Target, a TlpA family protein disulfide reductase from Gemmatimonadota (possibly one domain of it): MTGRRFALAVVLWSAVACARSDAPPTEVAVGKPIPPYAATTLEGKAASIADQKGKVVLLNVWATWCAPCREEIPYLQSLYDQHAANGLEVIGVSVDASGSEATIRDFRTDFGMRYPIWLDPDERVQTLYMALGVPASYLIDREGVLRWKHLGTVRATDTSFTKALGEALGAPLN
Binder, the nanobody to start from: DVQLQASGGGSVQAGGSLRLSCVASQNVSDFLSIGWYRQVPGSQRERVALIIRDRTGIAGSVEGRFTISRDNAKNSIYLQMNNLKPEDSAVYYCRAMGTDIYWGQGTQVTVSS

In silico complex, binder last:
Amino acid sequence: MTGRRFALAVVLWSAVACARSDAPPTEVAVGKPIPPYAATTLEGKAASIADQKGKVVLLNVWATWCAPCREEIPYLQSLYDQHAANGLEVIGVSVDASGSEATIRDFRTDFGMRYPIWLDPDERVQTLYMALGVPASYLIDREGVLRWKHLGTVRATDTSFTKALGEALGAPLN
Amino acid sequence: DVQLQASGGGSVQAGGSLRLSCVASQNVSDFLSIGWYRQVPGSQRERVALIIRDRTGIAGSVEGRFTISRDNAKNSIYLQMNNLKPEDSAVYYCRAMGTDIYWGQGTQVTVSS
Repeated sequence: MTGRRFALAVVLWSAVACARSDAPPTEVAVGKPIPPYAATTLEGKAASIADQKGKVVLLNVWATWCAPCREEIPYLQSLYDQHAANGLEVIGVSVDASGSEATIRDFRTDFGMRYPIWLDPDERVQTLYMALGVPASYLIDREGVLRWKHLGTVRATDTSFTKALGEALGAPLN
Repeated sequence: DVQLQASGGGSVQAGGSLRLSCVASQNVSDFLSIGWYRQVPGSQRERVALIIRDRTGIAGSVEGRFTISRDNAKNSIYLQMNNLKPEDSAVYYCRAMGTDIYWGQGTQVTVSS
């Protein structure tokens, strides 16, 4: 009878420990797993990086007021068009303020953005991923490991990017 | 109950300087991020400066003119604003991110030409 009370205390202590895992944010570095991140899509649905496992993810932090962000959209869209069938996901994380959804939708239409848009009006992605400005981009392989990151526009002439993307996809870029 | 109190706003002529202060009710190094935002009525709130861990970011519109700093002993962050322009006129807010997001009350900065 006395051993049941000790076993119950151990179970409670273990359950509390599991429920209170407050791990500090992990380092955002090439070769390391990307920290967990979740947001709401422009359509109002929950989405997360974890849901993308098995795909190569190009995550792009942007805003409608950001001129350099607008400059890179045609290239990002062309990557999505060319490589989605080979498992590339392009995700645009908007850091526009709350209430900007109509502006974001109009912008998406005007610039022909067909890849998913996630909303982050609180700019949580900037803190979690150390995105000290916009645009910022993160290339995440199929296992969730960061393979390339950049503060600034993504350009087709950036050989470090095109090499990392080709390696992550397992195929040369066209 | 995290509290942030921003101060140091005021009126200044173009080319002048101001220093904003934000005092937190806890150690500022305990936040995941802390920084300064500004807003002009009718516009989106703009990030001006941010500290994430031990790194800083400054918005391009104020780079070279504004500097963010932290004083852990005073539970404070500062925004040093130099060479102020009329375009810098706004309400400035400090913000911290920890388990939640916390906003300070705004402090008005007015730059006259």

Residues are numbered sequentially along each chain. The nanobody sits on a patch of the target made of a short helix (Arg124, Gln126, Thr127, Leu128) and the loops around it, including Trp65, Asp96, Ala97, Asp122, Glu123, Met130, Ala131 and Leu132. The patch is mixed: an oily area at Met130 and Leu132, a positive charge at Arg124, and negative charges at Asp96, Asp122 and Glu123. On the binder, Ile52 and Arg55 cover the oily area, Met97 and Ile101 lie by the helix and the loop before it, and the framework residues Tyr37, Gln44 and Arg47 add hydrogen bonds.

The structures here are computed, and so is the direction of every binding change; no measurement has confirmed either.

Each variant below is made from the best design so far. Try to guess each answer before reading it.

Problem: The first substitution is Leu50 to Val, in CDR2. The binder's Leu50 has no lasting contact with the target. Can a smaller oily side chain matter here?

Solution: Yes. The variant is predicted to improve binding by a large margin, and Val50 is carried forward. Val50 lightly touches the target's Leu132, and the binder's Arg47 gains a hydrogen bond to the backbone of Ala131. Perhaps the slimmer side chain lets its surroundings settle better.

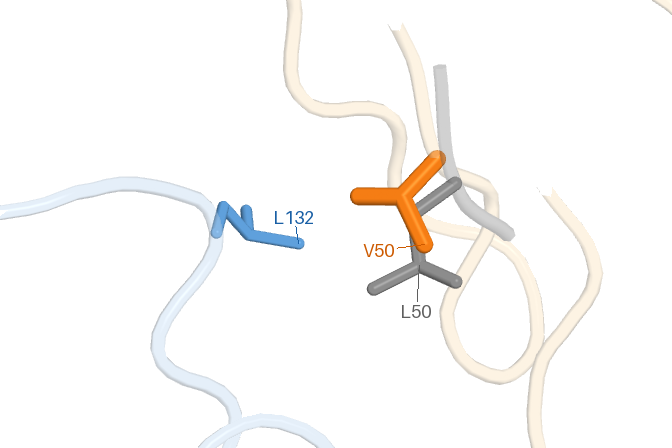
Leu50 to Val beside the target's Leu132, with the old side chain in gray, the new one in orange and the target in blue. Each close-up shows one of several predicted models, with close polar atoms joined by dashes; only those that persist from model to model count as bonds in the text.

Problem: In CDR3, Thr99 to Val swaps a hydroxyl for a methyl group. The binder's Thr99 makes only slight contact with the target's Ser21, Asp22 and Arg124. What does the swap do?

Solution: Predicted binding is about the same, so Thr99 stays. Val99 keeps just a light touch on Arg124, while the binder's Ile101 now reaches Arg124 too. A side chain with so little contact probably has little to lose.

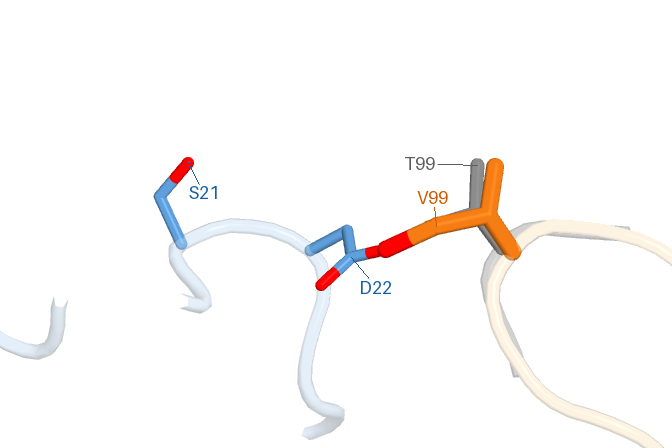
Thr99 to Val, with the target's Ser21 and Asp22.

Problem: Two substitutions come together: Leu32 to Met in CDR1 and Met97 to Glu in CDR3. Leu32 rests against the target's Pro24 and Pro25, and Met97 against Arg124 and Thr127. How does the pair fare?

Solution: This variant is predicted to improve binding plainly, and both substitutions are kept. Glu97 forms a salt bridge with Arg124 and a hydrogen bond with Thr127, while Met32 lightly touches Thr127. Other bonds disappear, including one from the binder's Ser33 to Thr127 and a salt bridge from Arg47 to Glu123. The new charge pairing is a likely reason, but the two substitutions are not separated.

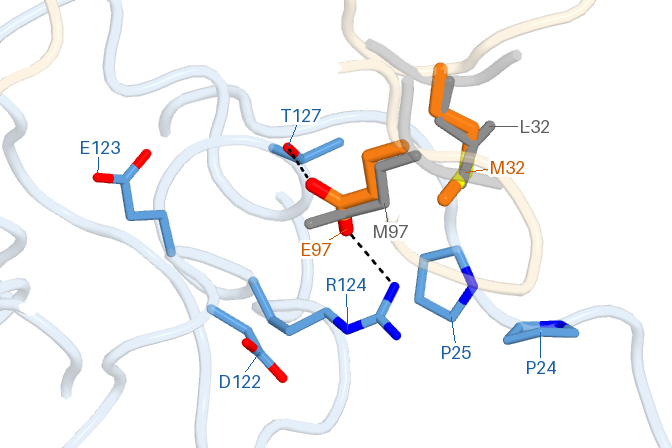
Leu32 to Met and Met97 to Glu, with the target's Pro24, Pro25, Asp122, Glu123, Arg124 and Thr127.

Problem: Ile52 to Leu, in CDR2, keeps the same atoms in a different shape. The binder's Ile52 lies against the target's Thr127, Met130 and Leu132. Is any oily side chain of this size good enough?

Solution: Not according to the model: the variant is predicted to impair binding, and Ile52 stays. Leu52 meets the same three residues, though Glu97 loses its close packing with Arg124. The branching of the side chain may matter, but the contacts explain little.

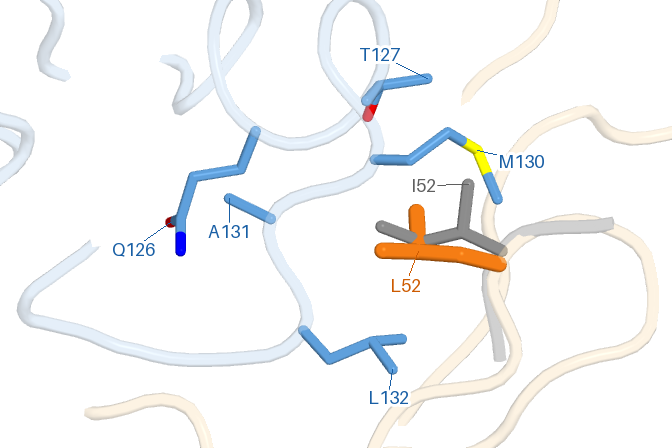
Ile52 to Leu, with the target's Gln126, Thr127, Met130, Ala131 and Leu132.

Problem: The next variant joins Arg53 to Tyr in CDR2 with Glu97 to Met in CDR3. Arg53 lies against the target's Met130; Glu97 holds its salt bridge with Arg124 and its hydrogen bond with Thr127. Can a new aromatic ring make up for a lost charge?

Solution: Binding is predicted to be impaired severely, and neither substitution is kept. Tyr53 does reach Pro24, Pro25 and Met130, and Met97 still covers Arg124 and Thr127, but the salt bridge is gone. That loss fits the result, although Tyr53 could share the blame.

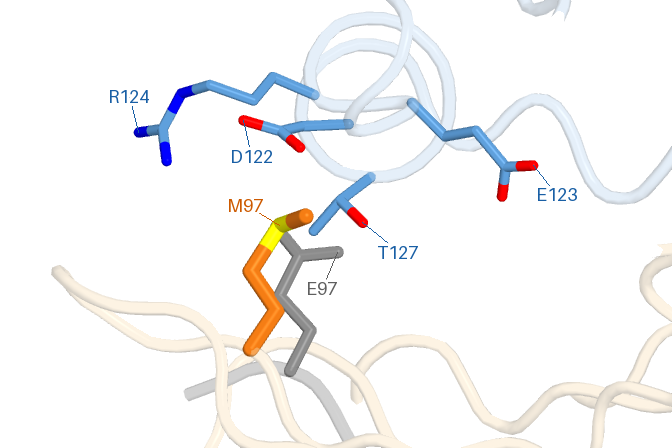
Glu97 to Met, with the target's Asp122, Glu123, Arg124 and Thr127.

Problem: Now Ile52 to Thr is paired with Arg95 to Gly. Ile52 covers the target's Thr127, Met130 and Leu132, and Arg95, in CDR3, bonds to the backbone of Asp122. What happens when both side chains shrink?

Solution: The variant is predicted to impair binding by a wide margin, so both originals stay. The model finds no placement reliable enough to read new contacts from. Both changes remove something the interface used, and this pair cannot say which counts more.

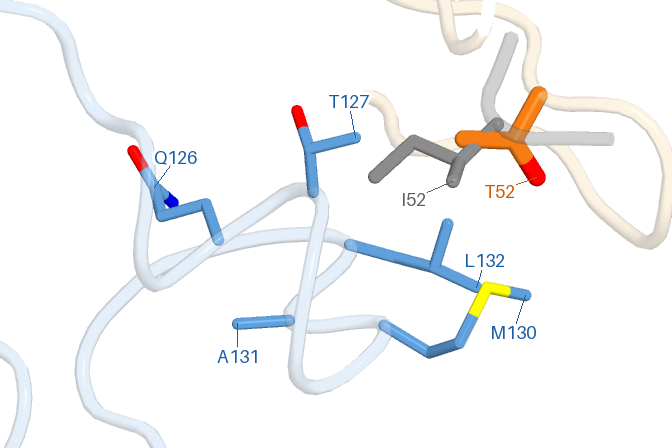
Ile52 to Thr, laid onto the earlier design's pose, with the target's Gln126, Thr127, Met130, Ala131 and Leu132.

Problem: Met32 to Lys in CDR1 comes with Arg55 to Gln in CDR2. Met32 lightly touches the target's Thr127, and Arg55 lies over Met130 and Leu132. Does moving a positive charge from one loop to the other change anything?

Solution: Little, it seems: binding is predicted to be about equal, and neither substitution is adopted. Lys32 and Gln55 touch the same target residues as before. Ser33 regains a hydrogen bond to Thr127, while Glu97 packs less closely on Arg124.

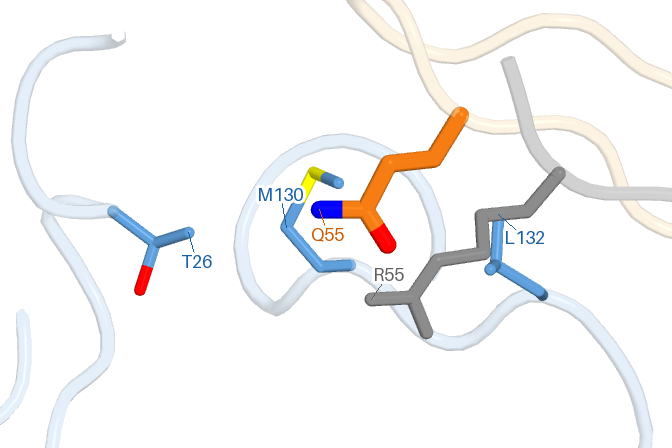
Arg55 to Gln, with the target's Thr26, Met130 and Leu132.

Problem: Ser33 to Tyr in CDR1 is combined with Ile58 to Val in CDR2. The small Ser33 sits against the target's Thr127, and Ile58 makes slight contact with Leu132. Is there room for a large aromatic side chain?

Solution: A large loss of binding is predicted, and both substitutions are dropped. No trustworthy pose comes out, so the new contacts stay unknown. Crowding by Tyr33 is a reasonable suspicion, but Val58 came along with it.

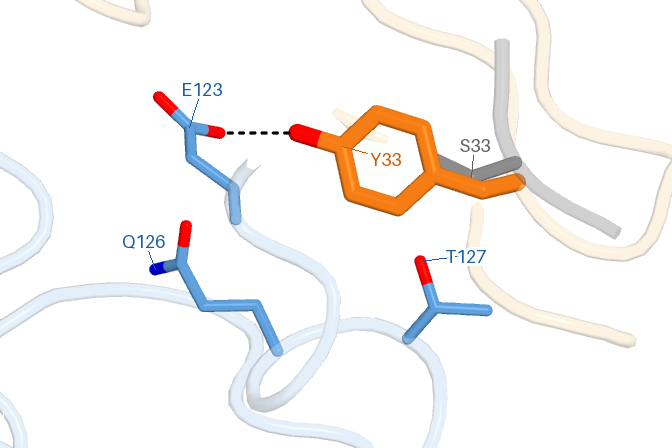
Ser33 to Tyr, with the target's Glu123, Gln126 and Thr127.

Problem: The same Ile58 to Val returns, this time with Ser33 to Glu. The old contacts are again Ser33 with the target's Thr127 and Ile58, faintly, with Leu132. Does a negative charge suit position 33 better than a ring?

Solution: The model again expects much weaker binding, and the best design so far is unchanged. The pose is again too uncertain to read. Glu33, like Tyr33, is bulkier than serine, which may be the common problem, yet the shared Val58 keeps the question open.

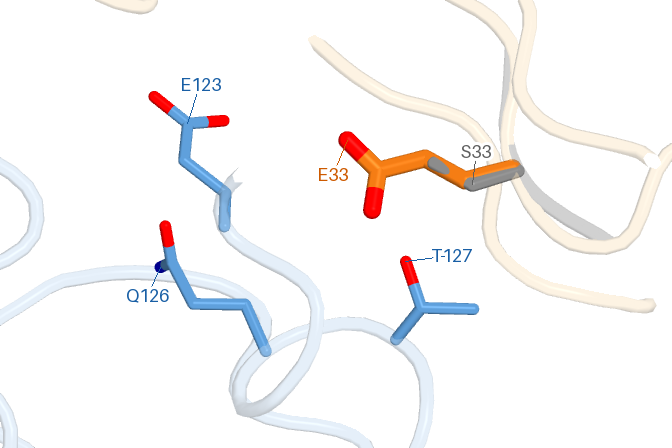
Ser33 to Glu, laid onto the earlier design's pose, with the target's Glu123, Gln126 and Thr127.

Problem: Two oily residues become positive together: Ile52 to Arg and Ile101 to Arg. Ile52 covers the target's Thr127, Met130 and Leu132; Ile101, in CDR3, lies against Asp122 and Arg124. Can arginine serve in either place?

Solution: As a pair, they are predicted to impair binding greatly, and both isoleucines remain. The model offers no dependable contacts for either arginine. Giving up two oily side chains for charged ones is a likely cause, with the shares unknown.

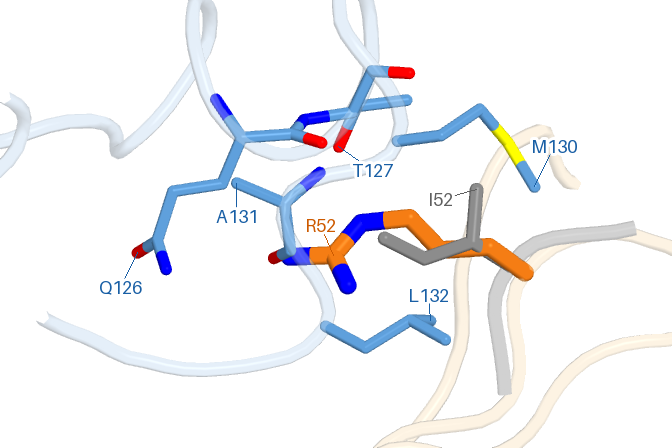
Ile52 to Arg, laid onto the earlier design's pose, with the target's Gln126, Thr127, Met130, Ala131 and Leu132.

Problem: Ile101 to Ser is tried alone. Ile101 rests on the target's Asp122 and Arg124, both charged. Would a small polar side chain do as well?

Solution: Far from it: the variant is predicted to impair binding strongly, and Ile101 stays. Ser101 keeps no lasting contact with the target, and Glu97 packs less closely on Arg124. The binder's Arg95 gains a salt bridge with Glu123, which evidently does not compensate. Serine is probably too small to fill the space isoleucine covers.

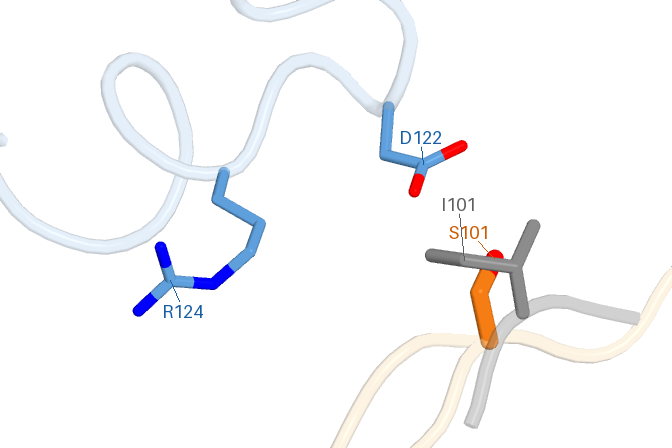
Ile101 to Ser, with the target's Asp122 and Arg124.

Problem: Two substitutions seen before now meet: Arg55 to Gln and Thr99 to Val. Arg55 lies over the target's Met130 and Leu132, and the backbone of Thr99 hydrogen-bonds to Arg124. What do they do together?

Solution: This variant is predicted to improve binding clearly, and Gln55 and Val99 are both carried forward. Gln55 covers the same two residues, and the backbone bond at position 99 survives. The binder's Gln44 also gains a hydrogen bond to Trp65. The contacts hardly account for the gain, and it cannot be assigned to either substitution.

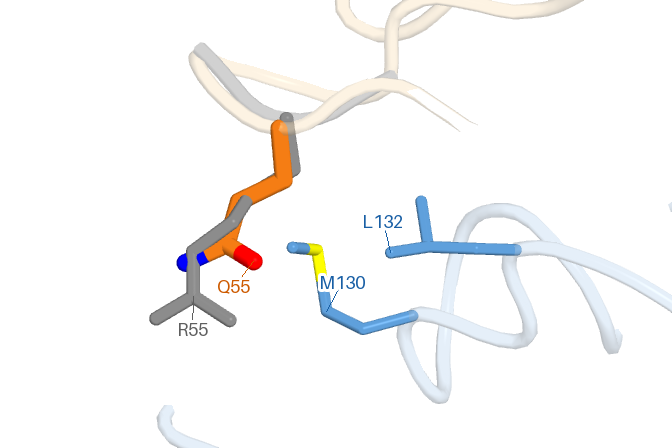
Arg55 to Gln, with the target's Met130 and Leu132.

Problem: Ile52 to Thr comes back, now without a partner. Ile52 still covers the target's Thr127, Met130 and Leu132. Is this substitution harmful by itself?

Solution: Yes, by prediction: it impairs binding heavily, and Ile52 is retained. No reliable pose shows where Thr52 goes. Threonine is smaller and more polar, a likely poor match for the oily Met130 and Leu132.

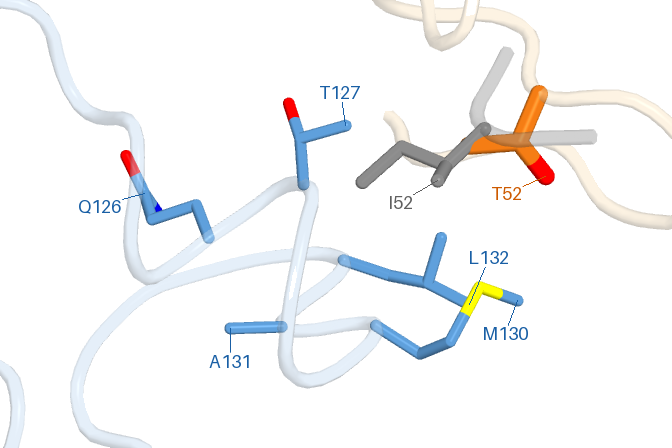
Ile52 to Thr alone, laid onto the earlier design's pose, with the target's Gln126, Thr127, Met130, Ala131 and Leu132.

Problem: Ser33 to Met is joined by Ile52 to Glu. Both old residues meet the target's Thr127, and Ile52 also covers Met130 and Leu132. Can an oily residue at 33 make up for a charged one at 52?

Solution: It is not expected to. Binding is predicted to be much impaired, and both substitutions are discarded. The pose is too unsure to interpret. A negative charge facing an oily area is a plausible cause, though Met33 may contribute.

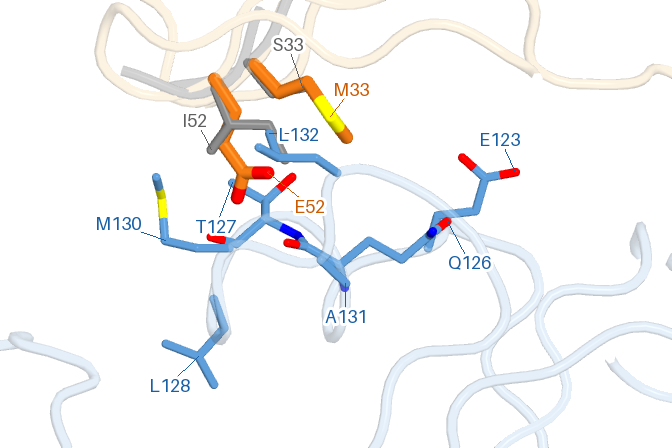
Ser33 to Met and Ile52 to Glu, laid onto the earlier design's pose, with target residues including Glu123, Thr127, Met130 and Leu132.

Problem: Gln55 to Ile puts an oily side chain over an oily area. The binder's Gln55 already lies against the target's Met130 and Leu132. Does like prefer like here?

Solution: Not in this case: the variant is predicted to impair binding, and Gln55 stays. Ile55 touches the same two residues, so the contacts do not explain the drop. Perhaps a polar end is useful at this position.

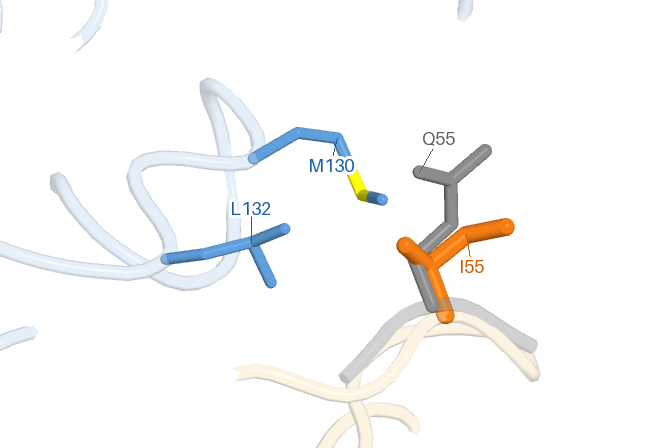
Gln55 to Ile, with the target's Met130 and Leu132.

Problem: Met32 to Lys is paired with Val50 to Leu, which restores the starting residue at 50. Met32 lies against the target's Thr127, and Val50 lightly touches Leu132. What does the combination do?

Solution: It is predicted to impair binding sharply, so Met32 and Val50 remain. Leu50 presses more fully on Leu132, and Arg47 forms a salt bridge with Glu123, but Ser33 loses its contact with Thr127 and Gln44 its bond to Trp65. Lys32 also brings a positive charge near Arg124, which may repel it. The return of Leu50 is an equally fair suspect.

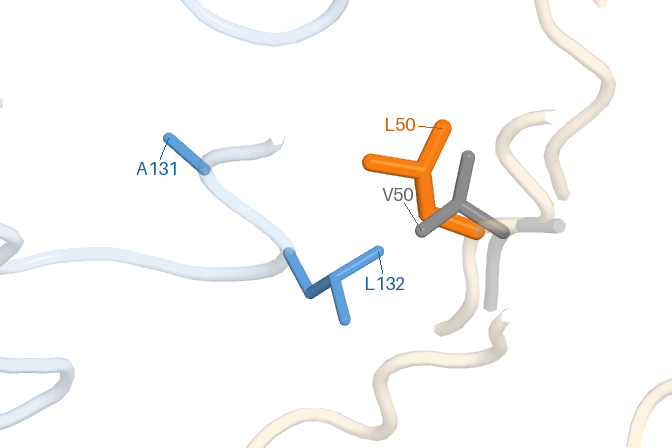
Val50 to Leu, with the target's Ala131 and Leu132.

Problem: Neighbors change together in CDR2: Ile52 to Asn and Arg53 to Pro. Ile52 covers the target's Thr127, Met130 and Leu132, and Arg53 lies against Met130. Can the loop take both?

Solution: The prediction is a severe loss of binding, and neither is kept. No settled pose emerges. Polar Asn52 is a poor match for the oily area, while Pro53 may stiffen the loop; the pair does not separate them.

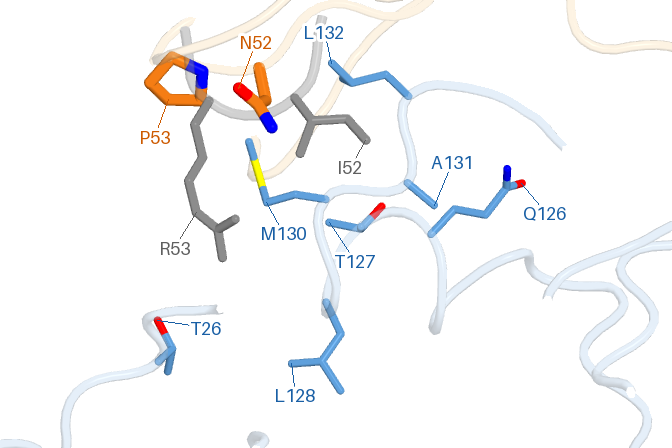
Ile52 to Asn and Arg53 to Pro, laid onto the earlier design's pose, with target residues including Thr127, Met130 and Leu132.

The best design overall therefore carries Met32, Val50, Gln55, Glu97 and Val99, and is predicted to bind far better than the starting nanobody: DVQLQASGGGSVQAGGSLRLSCVASQNVSDFMSIGWYRQVPGSQRERVAVIIRDQTGIAGSVEGRFTISRDNAKNSIYLQMNNLKPEDSAVYYCRAEGVDIYWGQGTQVTVSS

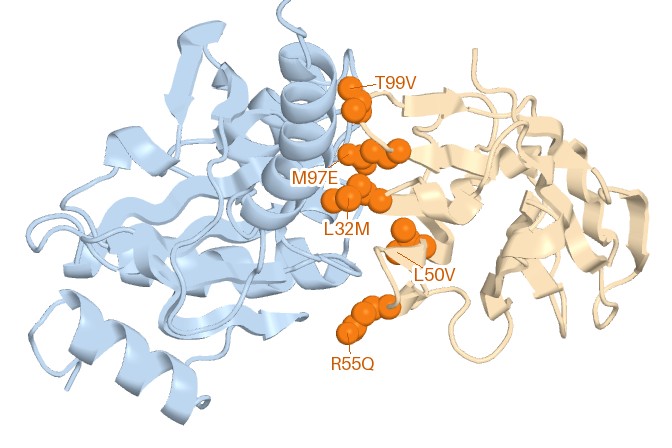
The whole final complex, with the target in pale blue, the binder in pale orange and the side chains that differ from the start as orange spheres.

What does this target want from a binder? The predictions favor an oily, branched side chain at position 52, over Thr127, Met130 and Leu132. Isoleucine is preferred there: leucine is worse, threonine far worse, and arginine, glutamate and asparagine all fail in pairs. Position 101, by Asp122 and Arg124, also favors isoleucine; serine alone is predicted to cost a great deal.

Position 50 favors the slimmer valine over leucine. At position 97, glutamate suits the positive Arg124, though it was always changed alongside another residue. Position 55 favors a polar glutamine over isoleucine; its advantage over arginine is less certain. Position 99 accepts valine, and its bond to Arg124 comes from the backbone.

Position 33 seems to want the small serine, since every larger replacement fails, but never alone. Methionine at 32 is a reasonable choice, and lysine there gives mixed results. Arg53 and Arg95 are best left in place, as neither was tested alone. So are Tyr37, Gln44 and Arg47, whose polar contacts with the target were never challenged. Above all, the predictions advise against polar or charged side chains at position 52 and against losing the bulk of Ile101.